# Mutating an antibody Fv against the flagellar chaperone FliS

The target was FliS from Bacillota, a secretion chaperone that holds flagellin before export. The site was a largely helical surface, with hydrophobic side chains in the middle and polar and charged ones around them.

Target sequence: MLTGTPHQQNAALNQYRNTAVQTAAPEKLLLMLYDGAIRFLQQAIKAIESKKPNEAHQNIVKAQNIIVELTVTLNMDYPISHNLKSLYDFFFQHLVQANIKKDAKMIEDIVELLSDLRKTWEEAARIAKSQSHSGGAAGV

Starting Fv: VH: QVQLVQSGAEVKKPGASVKVSCKASGYGVRLHLINWVRQAPGQGLEWIGWINLLIGETKYNEKFKGRVTMTRDTSISTAYMELSRLRSDDTAVYYCATDILVLGYGLSYWGQGTLVTVSS VL: DIQMTQSPSSLSASVGDRVTITCKASQNISNFLAWFQQKPGKAPKALIYSASNLQSGVPSRFSGSGSGTDFTLTISSLQPEDFATYYCQQTKNPPFTFGQGTKLEIK

Predicted structure:
Amino acid sequence: MLTGTPHQQNAALNQYRNTAVQTAAPEKLLLMLYDGAIRFLQQAIKAIESKKPNEAHQNIVKAQNIIVELTVTLNMDYPISHNLKSLYDFFFQHLVQANIKKDAKMIEDIVELLSDLRKTWEEAARIAKSQSHSGGAAGV
Amino acid sequence: QVQLVQSGAEVKKPGASVKVSCKASGYGVRLHLINWVRQAPGQGLEWIGWINLLIGETKYNEKFKGRVTMTRDTSISTAYMELSRLRSDDTAVYYCATDILVLGYGLSYWGQGTLVTVSS
Amino acid sequence: DIQMTQSPSSLSASVGDRVTITCKASQNISNFLAWFQQKPGKAPKALIYSASNLQSGVPSRFSGSGSGTDFTLTISSLQPEDFATYYCQQTKNPPFTFGQGTKLEIK
């Protein structure tokens, strides 16, 4: 669940926009956005299992809004952003179909993929910190 | 940790086709772009293209467009590179390689290479 | 296509020497440049990404510098295991071209 104030959410999206592809940014804020999308999708799964389709819809849309913000804030000057955009477009479209069908398994697939991608950003942050300590004056 | 294992060496005649496989294993491999790079004997490295394992989207070096086709089987995390209308100057070791997912940190993981020999 | 030109083509040096290899891009590639080491019969090994960032597990005697069109790989104190061929690769725009390589020989 994305629980920060509007100010905190806007700050995280702005930092993503400025630094997400370069990984010099506060990756913690990016991870919070991934966690928010994952939590909304987990709530949608629970809503489907409890036969609450309006609740499921609302949570899927909230997760999709986070995915859209991640997509539109990409700096497309970087080659990696084209790959991220393709992945985010895939996630969004898969969730459209999951919402239409109220198919919890389709949502679980996206939760797993988002979790894998989140872990990749977390690993990238760990590598950057390791290089900073071992390289002395080297950044990040 | 990602591991890439390629199919075995091939001997082909000019005009034939070859299909090389690259099986990826490890955490998060479904999100990887699999790059293909070749190296002719005694020569440097040449980028052929990449395929997205999850989506199947491809990007080819124009030098090979029309002769190269990349495919994948998501269920076994395997990418394929097929090169058609082979010529003797296509004799090379063909590598698959990937980075740390889609983050663009360079080609950190490499397969062992597949020697393709084209001779009449 | 972006052409990558390495110099020198080959280089002889002694253990303990400081070695410098350069790579020039035909157009601005910002910092989208990687360096690789390749030993005979082996796949390339990644050394540097984004021009100056050391890959995990690579000894600190390796360093990269440069941006735009001119890039440098430096080995601060050459070791016997550094005998290899070195390649740069631009990662800005496809096709993601490599330099022609620099063969480093130990005297």

All structures and outcomes here came from computational prediction, not measurement, and real binding may differ. Numbering runs sequentially along each chain rather than by an antibody scheme. Residues marked heavy or light belong to the binder, and all others to FliS. Each mutant was built on the incumbent, the best design up to that point, and compared with it.

## Heavy I100Y and light L54F

Heavy Ile100, in CDR-H3, grazed Thr120, while light Leu54, in CDR-L2, made a backbone hydrogen bond to Gln131. The mutant was predicted to bind about as avidly as the incumbent, and was not kept.

The tyrosine packed on Thr120, and the phenylalanine kept the backbone bond and reached Ala137. But the pose shifted and heavy Leu101 left Thr120, so gains and losses may have cancelled.

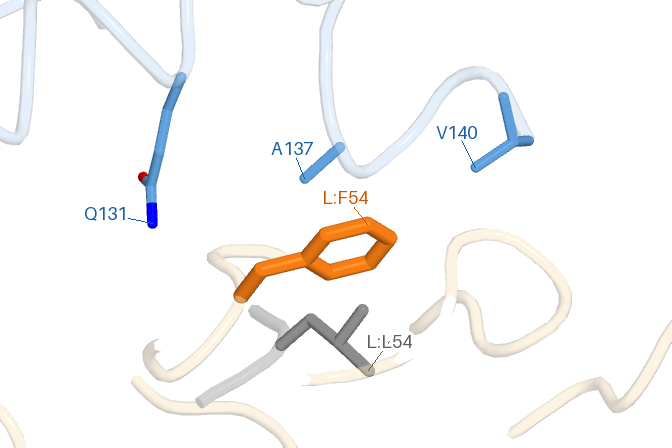
Light L54F beside Gln131, Ala137 and Val140, with the old side chain gray, the new one orange and target residues blue. Here and below, any dashes link polar atoms that lie close in one sampled model; the text goes by what most predictions agree on, which may be fewer bonds.

## Heavy L31F and light Y49N

Heavy Leu31, in CDR-H1, lay against Leu87, Leu113, Asp116 and Leu117. Light Tyr49, a framework residue, hydrogen-bonded to Gln131. With both replaced, the modelled grip was about the same, and the incumbent stayed.

In a shifted pose, the phenylalanine kept all of those neighbors except Leu87, and the asparagine made no stable contact. The bond to Gln131 therefore looked dispensable.

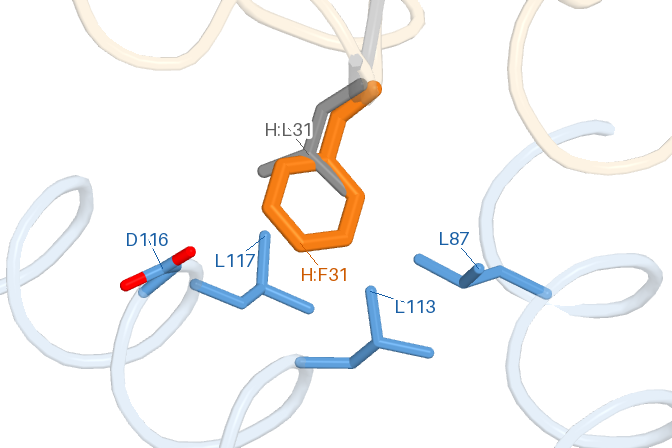
Heavy L31F with Leu87, Leu113, Asp116 and Leu117, the old binder superposed on the new pose.

## Light Y49Q and K92D

This mutant also replaced light Tyr49, the partner of Gln131, along with light Lys92 of CDR-L3, which hydrogen-bonded to the Asp77 backbone. Predicted affinity fell, and the pair was dropped.

The pose moved, the glutamine found no lasting partner, and the aspartate only brushed Pro79. Since losing the tyrosine had just been tolerated, the charge reversal was the likelier cause: aspartate cannot donate lysine's hydrogen bond and might be repelled by Asp77.

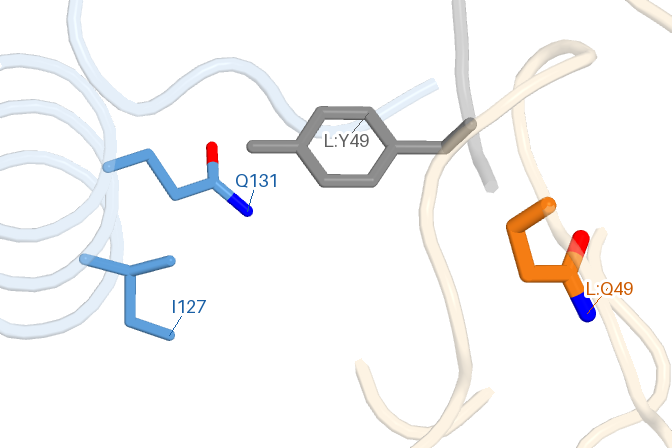
Light Y49Q near Ile127 and Gln131.

## Heavy L31W and L103Y

Heavy Leu31 sat on the patch formed by Leu87, Leu113 and Leu117, and heavy Leu103, in CDR-H3, packed on Thr120 and Trp121. The mutant was expected to bind far less avidly than the incumbent, and was discarded.

It could not be placed reliably on FliS, so there were no contacts to interpret. Two large aromatics may have been more than the surface could accommodate.

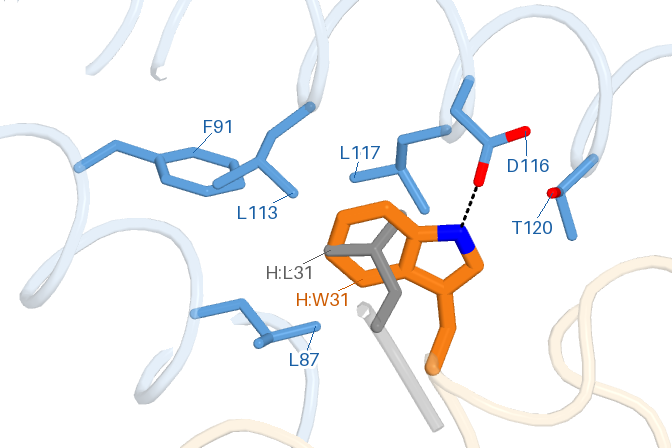
Heavy L31W with Leu87, Phe91, Leu113, Asp116, Leu117 and Thr120.

## Heavy R30N and L54M

Heavy Arg30, in CDR-H1, formed a salt bridge with Glu112 and leaned on Leu113. Heavy Leu54, in CDR-H2, packed on Phe90 and Leu113. With these mutations the predicted grip was far worse, and the incumbent stood.

Again the pose was too uncertain to read. Asparagine cannot form the salt bridge, a plausible cause, though the flexible methionine may have contributed.

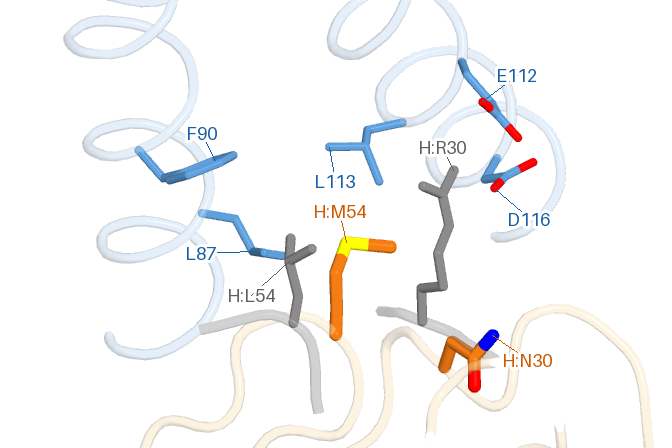
Heavy L54M and R30N with Leu87, Phe90, Glu112, Leu113 and Asp116.

## Heavy Y27D and light F32M

Heavy Tyr27, in CDR-H1, rested on Lys119, and light Phe32, in CDR-L1, covered Tyr78 and Pro79. Computed affinity was essentially unchanged, so neither mutation was retained.

The aspartate made a salt bridge with Lys119, while the methionine held only Tyr78. Light Phe96 picked up Pro79, but heavy Val102 lost Asn83 and Leu87. The new ion pair may merely have offset lost packing.

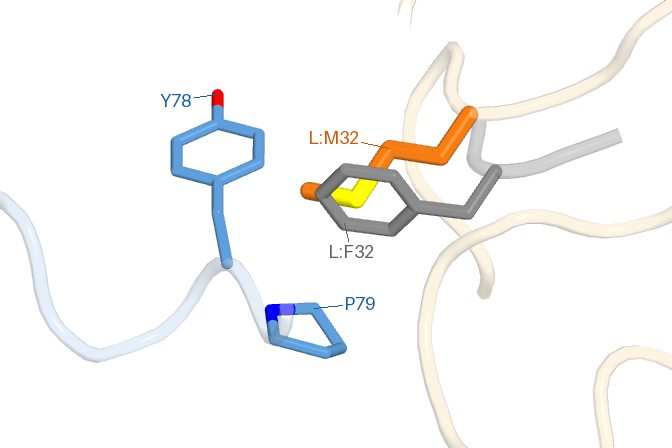
Light F32M against Tyr78 and Pro79.

## Heavy V102P and light T91I

Heavy Val102, in CDR-H3, packed on Asn83, Leu84 and Leu87, whereas light Thr91, in CDR-L3, hardly reached Pro79. This mutant was predicted to bind more avidly and became the incumbent.

The pose changed and CDR-H3 swapped partners. The proline lay on Thr120 and Trp121, heavy Leu101 met Ile80, and heavy Tyr105 hydrogen-bonded to the Pro79 backbone. The isoleucine still only skimmed Pro79. Proline's restriction of the loop backbone seemed the likelier explanation, although neither mutation was tested alone.

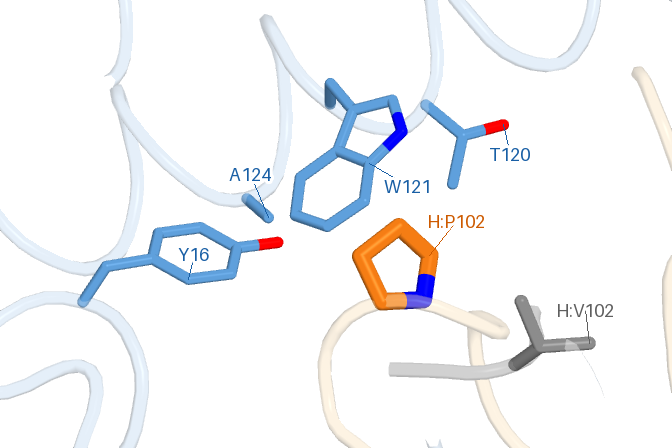
Heavy V102P with Tyr16, Thr120, Trp121 and Ala124, the old binder superposed on the new pose.

## Heavy W50H and light N53L

Heavy Trp50, in CDR-H2, was at the margin of Asn83, and light Asn53, in CDR-L2, had no consistent contact. The modelled grip stayed about the same, and the pair was left behind.

The histidine only grazed Asn83, as the leucine did Gln131, so both positions appeared peripheral. Heavy Tyr105 lost its bond to Pro79 and its packing on Asn83 at no evident cost.

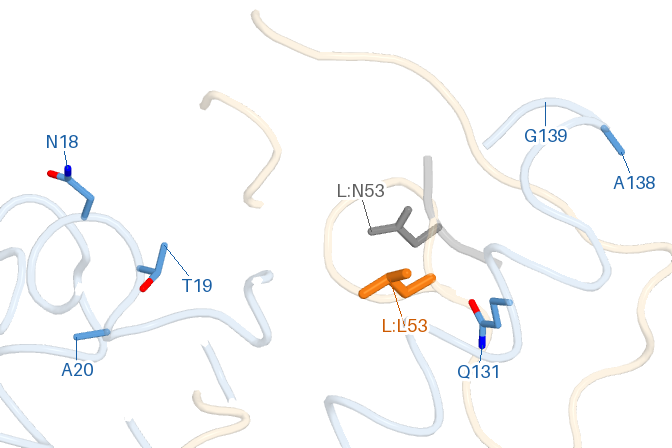
Light N53L with Asn18, Thr19, Ala20, Gln131, Ala138 and Gly139.

## Heavy G28A and Y105L

Heavy Gly28, in CDR-H1, scarcely touched Asp116. Heavy Tyr105 packed on Pro79, Ile80 and Asn83, with hydrogen bonds to Asn83 and the Pro79 backbone. Predicted affinity rose, and both mutations were carried forward.

The alanine packed on Asp116, and the leucine kept only Pro79. As the pose shifted, heavy Leu103 settled on Asn83 and Leu84, its backbone hydrogen-bonding to Asn83. Removing the tyrosine may have made room for this, while alanine may have steadied CDR-H1.

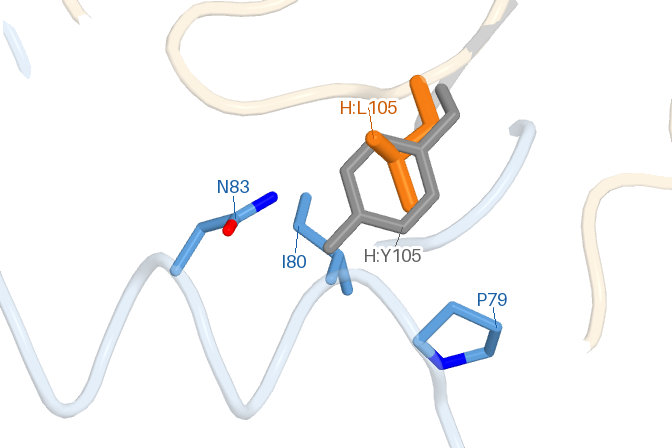
Heavy Y105L beside Pro79, Ile80 and Asn83.

## Heavy L33I, heavy L103P and light Y49R

Heavy Leu33, in CDR-H1, now only brushed Asn83, and light Tyr49 barely reached Gln131. Heavy Leu103 packed on Asn83, Leu84 and Leu87 and made the backbone bond to Asn83. The mutant was expected to bind more avidly, and took over as incumbent.

In the adjusted pose, the isoleucine packed on Asn83, while the proline kept the leucine's contacts and added Ile80. Proline has no amide hydrogen, so its carbonyl presumably accepted the bond. The arginine only grazed Ile127, though light Asn53 now packed on Gln131. Consecutive prolines may have held CDR-H3 in a complementary shape, but the three contributions could not be separated.

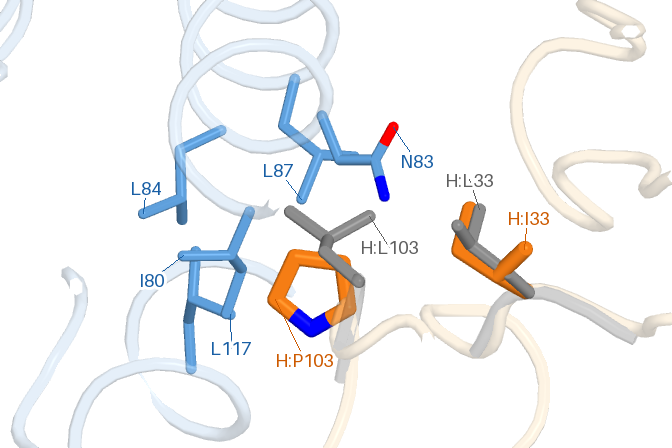
Heavy L103P and L33I with Ile80, Asn83, Leu84, Leu87 and Leu117.

## Heavy Y27Q, A28P and L31I

Heavy Tyr27 now hydrogen-bonded to Asp116 and packed on it and Lys119. Heavy Ala28 also touched Asp116, and heavy Leu31 spanned Leu87, Leu113, Asp116 and Leu117. With all three changed, the predicted grip was worse, and the incumbent remained.

The pose shifted. The proline kept Asp116, but the glutamine had no steady partner and the isoleucine lost Leu113. Either loss could have loosened CDR-H1.

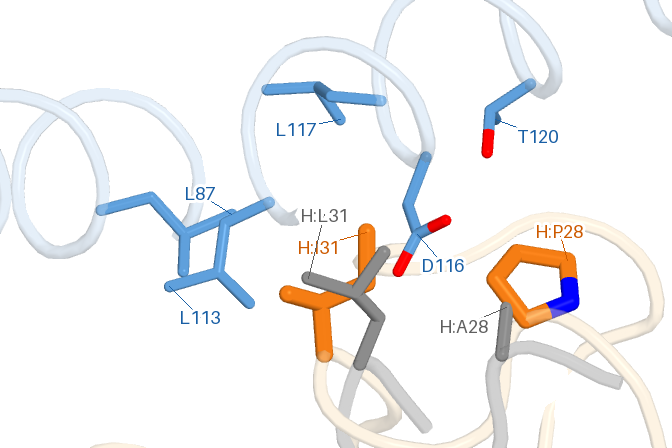
Heavy L31I and A28P with Leu87, Leu113, Asp116, Leu117 and Thr120.

## Heavy I33E and P103N

Heavy Ile33 packed on Asn83, and heavy Pro103 sat among Ile80, Asn83, Leu84 and Leu87, with its backbone bond to Asn83. Computed affinity dropped sharply, and the mutant was set aside.

The glutamate did hydrogen-bond to Asn83, but the pose moved and the asparagine ended up against Met1 and Ala124. Heavy Tyr27 also lost its bond to Asp116. One new polar contact apparently could not pay for vacating the hydrophobic patch.

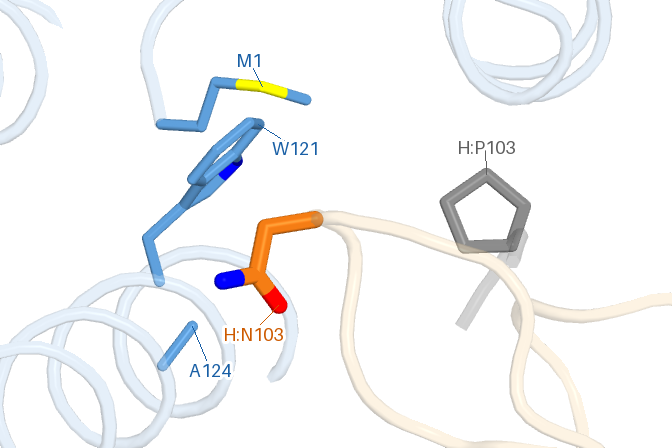
Heavy P103N with Met1, Trp121 and Ala124, the old binder superposed on the new pose.

## Heavy Y27N and I33E

Heavy Tyr27 engaged Asp116 and Lys119, and heavy Ile33 lay on Asn83. This mutant was predicted to bind far less avidly, and was not adopted.

The asparagine made no stable contact. The glutamate still packed on Asn83, but in the altered pose heavy Pro103 lost its packing and hydrogen bond there. Both mutants carrying heavy I33E fared much worse, suggesting that a carboxylate was costly at this spot, although each had another suspect mutation.

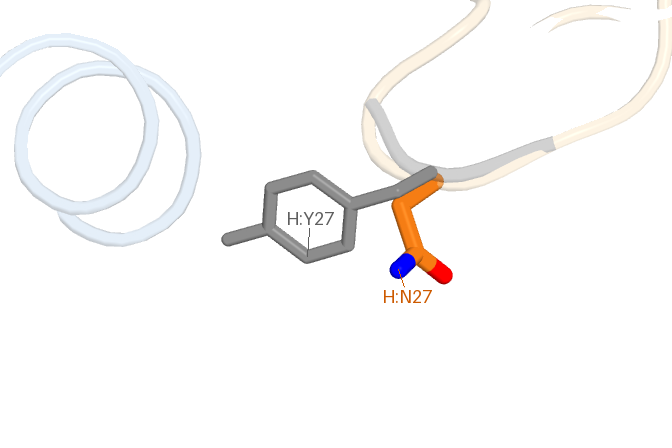
Heavy Y27N, with the old binder superposed on the new pose and no target residue near enough to draw.

## Heavy L54A and light F32Y

Heavy Leu54 packed on Phe90 and Leu113, and light Phe32 on Tyr78 and Pro79. With these mutations the modelled grip was worse, and the incumbent was retained.

The alanine only brushed Leu87, and the tyrosine kept Pro79 but not Tyr78. The pose shifted, drawing heavy Tyr27 and Ala28 off Asp116. Alanine was probably too short to cover the hydrophobic surface, though the added hydroxyl may also have mattered.

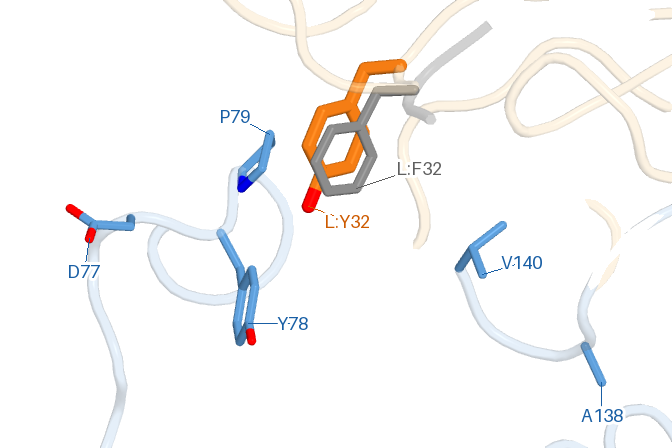
Light F32Y with Asp77, Tyr78, Pro79, Ala138 and Val140.

## The best design and what FliS wants

The best design carried heavy G28A, L33I, V102P, L103P and Y105L, with light Y49R and T91I. It was predicted to bind far better than the starting Fv, through a confidently modelled interface.

Final Fv: VH: QVQLVQSGAEVKKPGASVKVSCKASGYAVRLHIINWVRQAPGQGLEWIGWINLLIGETKYNEKFKGRVTMTRDTSISTAYMELSRLRSDDTAVYYCATDILPPGLGLSYWGQGTLVTVSS VL: DIQMTQSPSSLSASVGDRVTITCKASQNISNFLAWFQQKPGKAPKALIRSASNLQSGVPSRFSGSGSGTDFTLTISSLQPEDFATYYCQQIKNPPFTFGQGTKLEIK

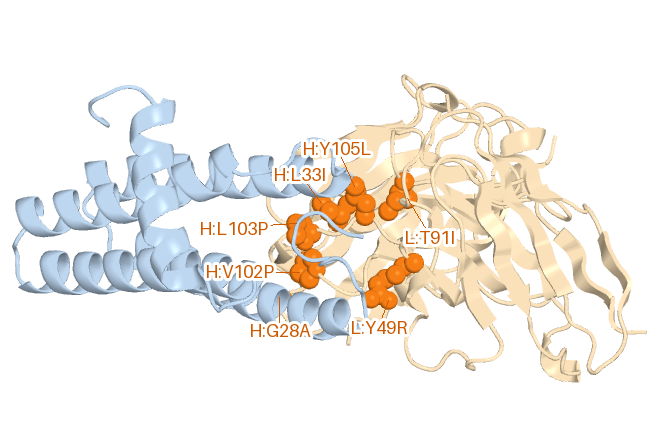
The whole complex, with FliS pale blue, the binder pale orange and side chains that differ from the start as orange spheres.

The predictions favored a mostly aliphatic heavy-chain core. Heavy Leu31, Leu54 and Ile55 covered the patch of Leu87, Phe90, Leu113 and Leu117. In CDR-H3, heavy Leu101 and Pro102 lay on Thr120, heavy Pro103 packed on Ile80, Leu84 and Leu87 while bonding to Asn83, and heavy Leu105 rested on Pro79. Heavy Ile33 supplied nonpolar packing against Asn83.

Around that core, the favored design paired heavy Arg30 with Glu112, heavy Tyr27 and Ala28 with Asp116, and heavy Glu57 with Ser86. Light Phe32 covered Tyr78 and Pro79, and light Lys92 bonded to the Asp77 backbone. Contacts with Gln131 seemed to matter little.

Because mutations came in groups, the warnings are inferences. The predictions argued against large aromatics at heavy 31 and 103 together, acids at heavy 33 or light 92, asparagine at heavy 103, neutral amides at heavy 27, and giving up heavy Arg30 or Leu54.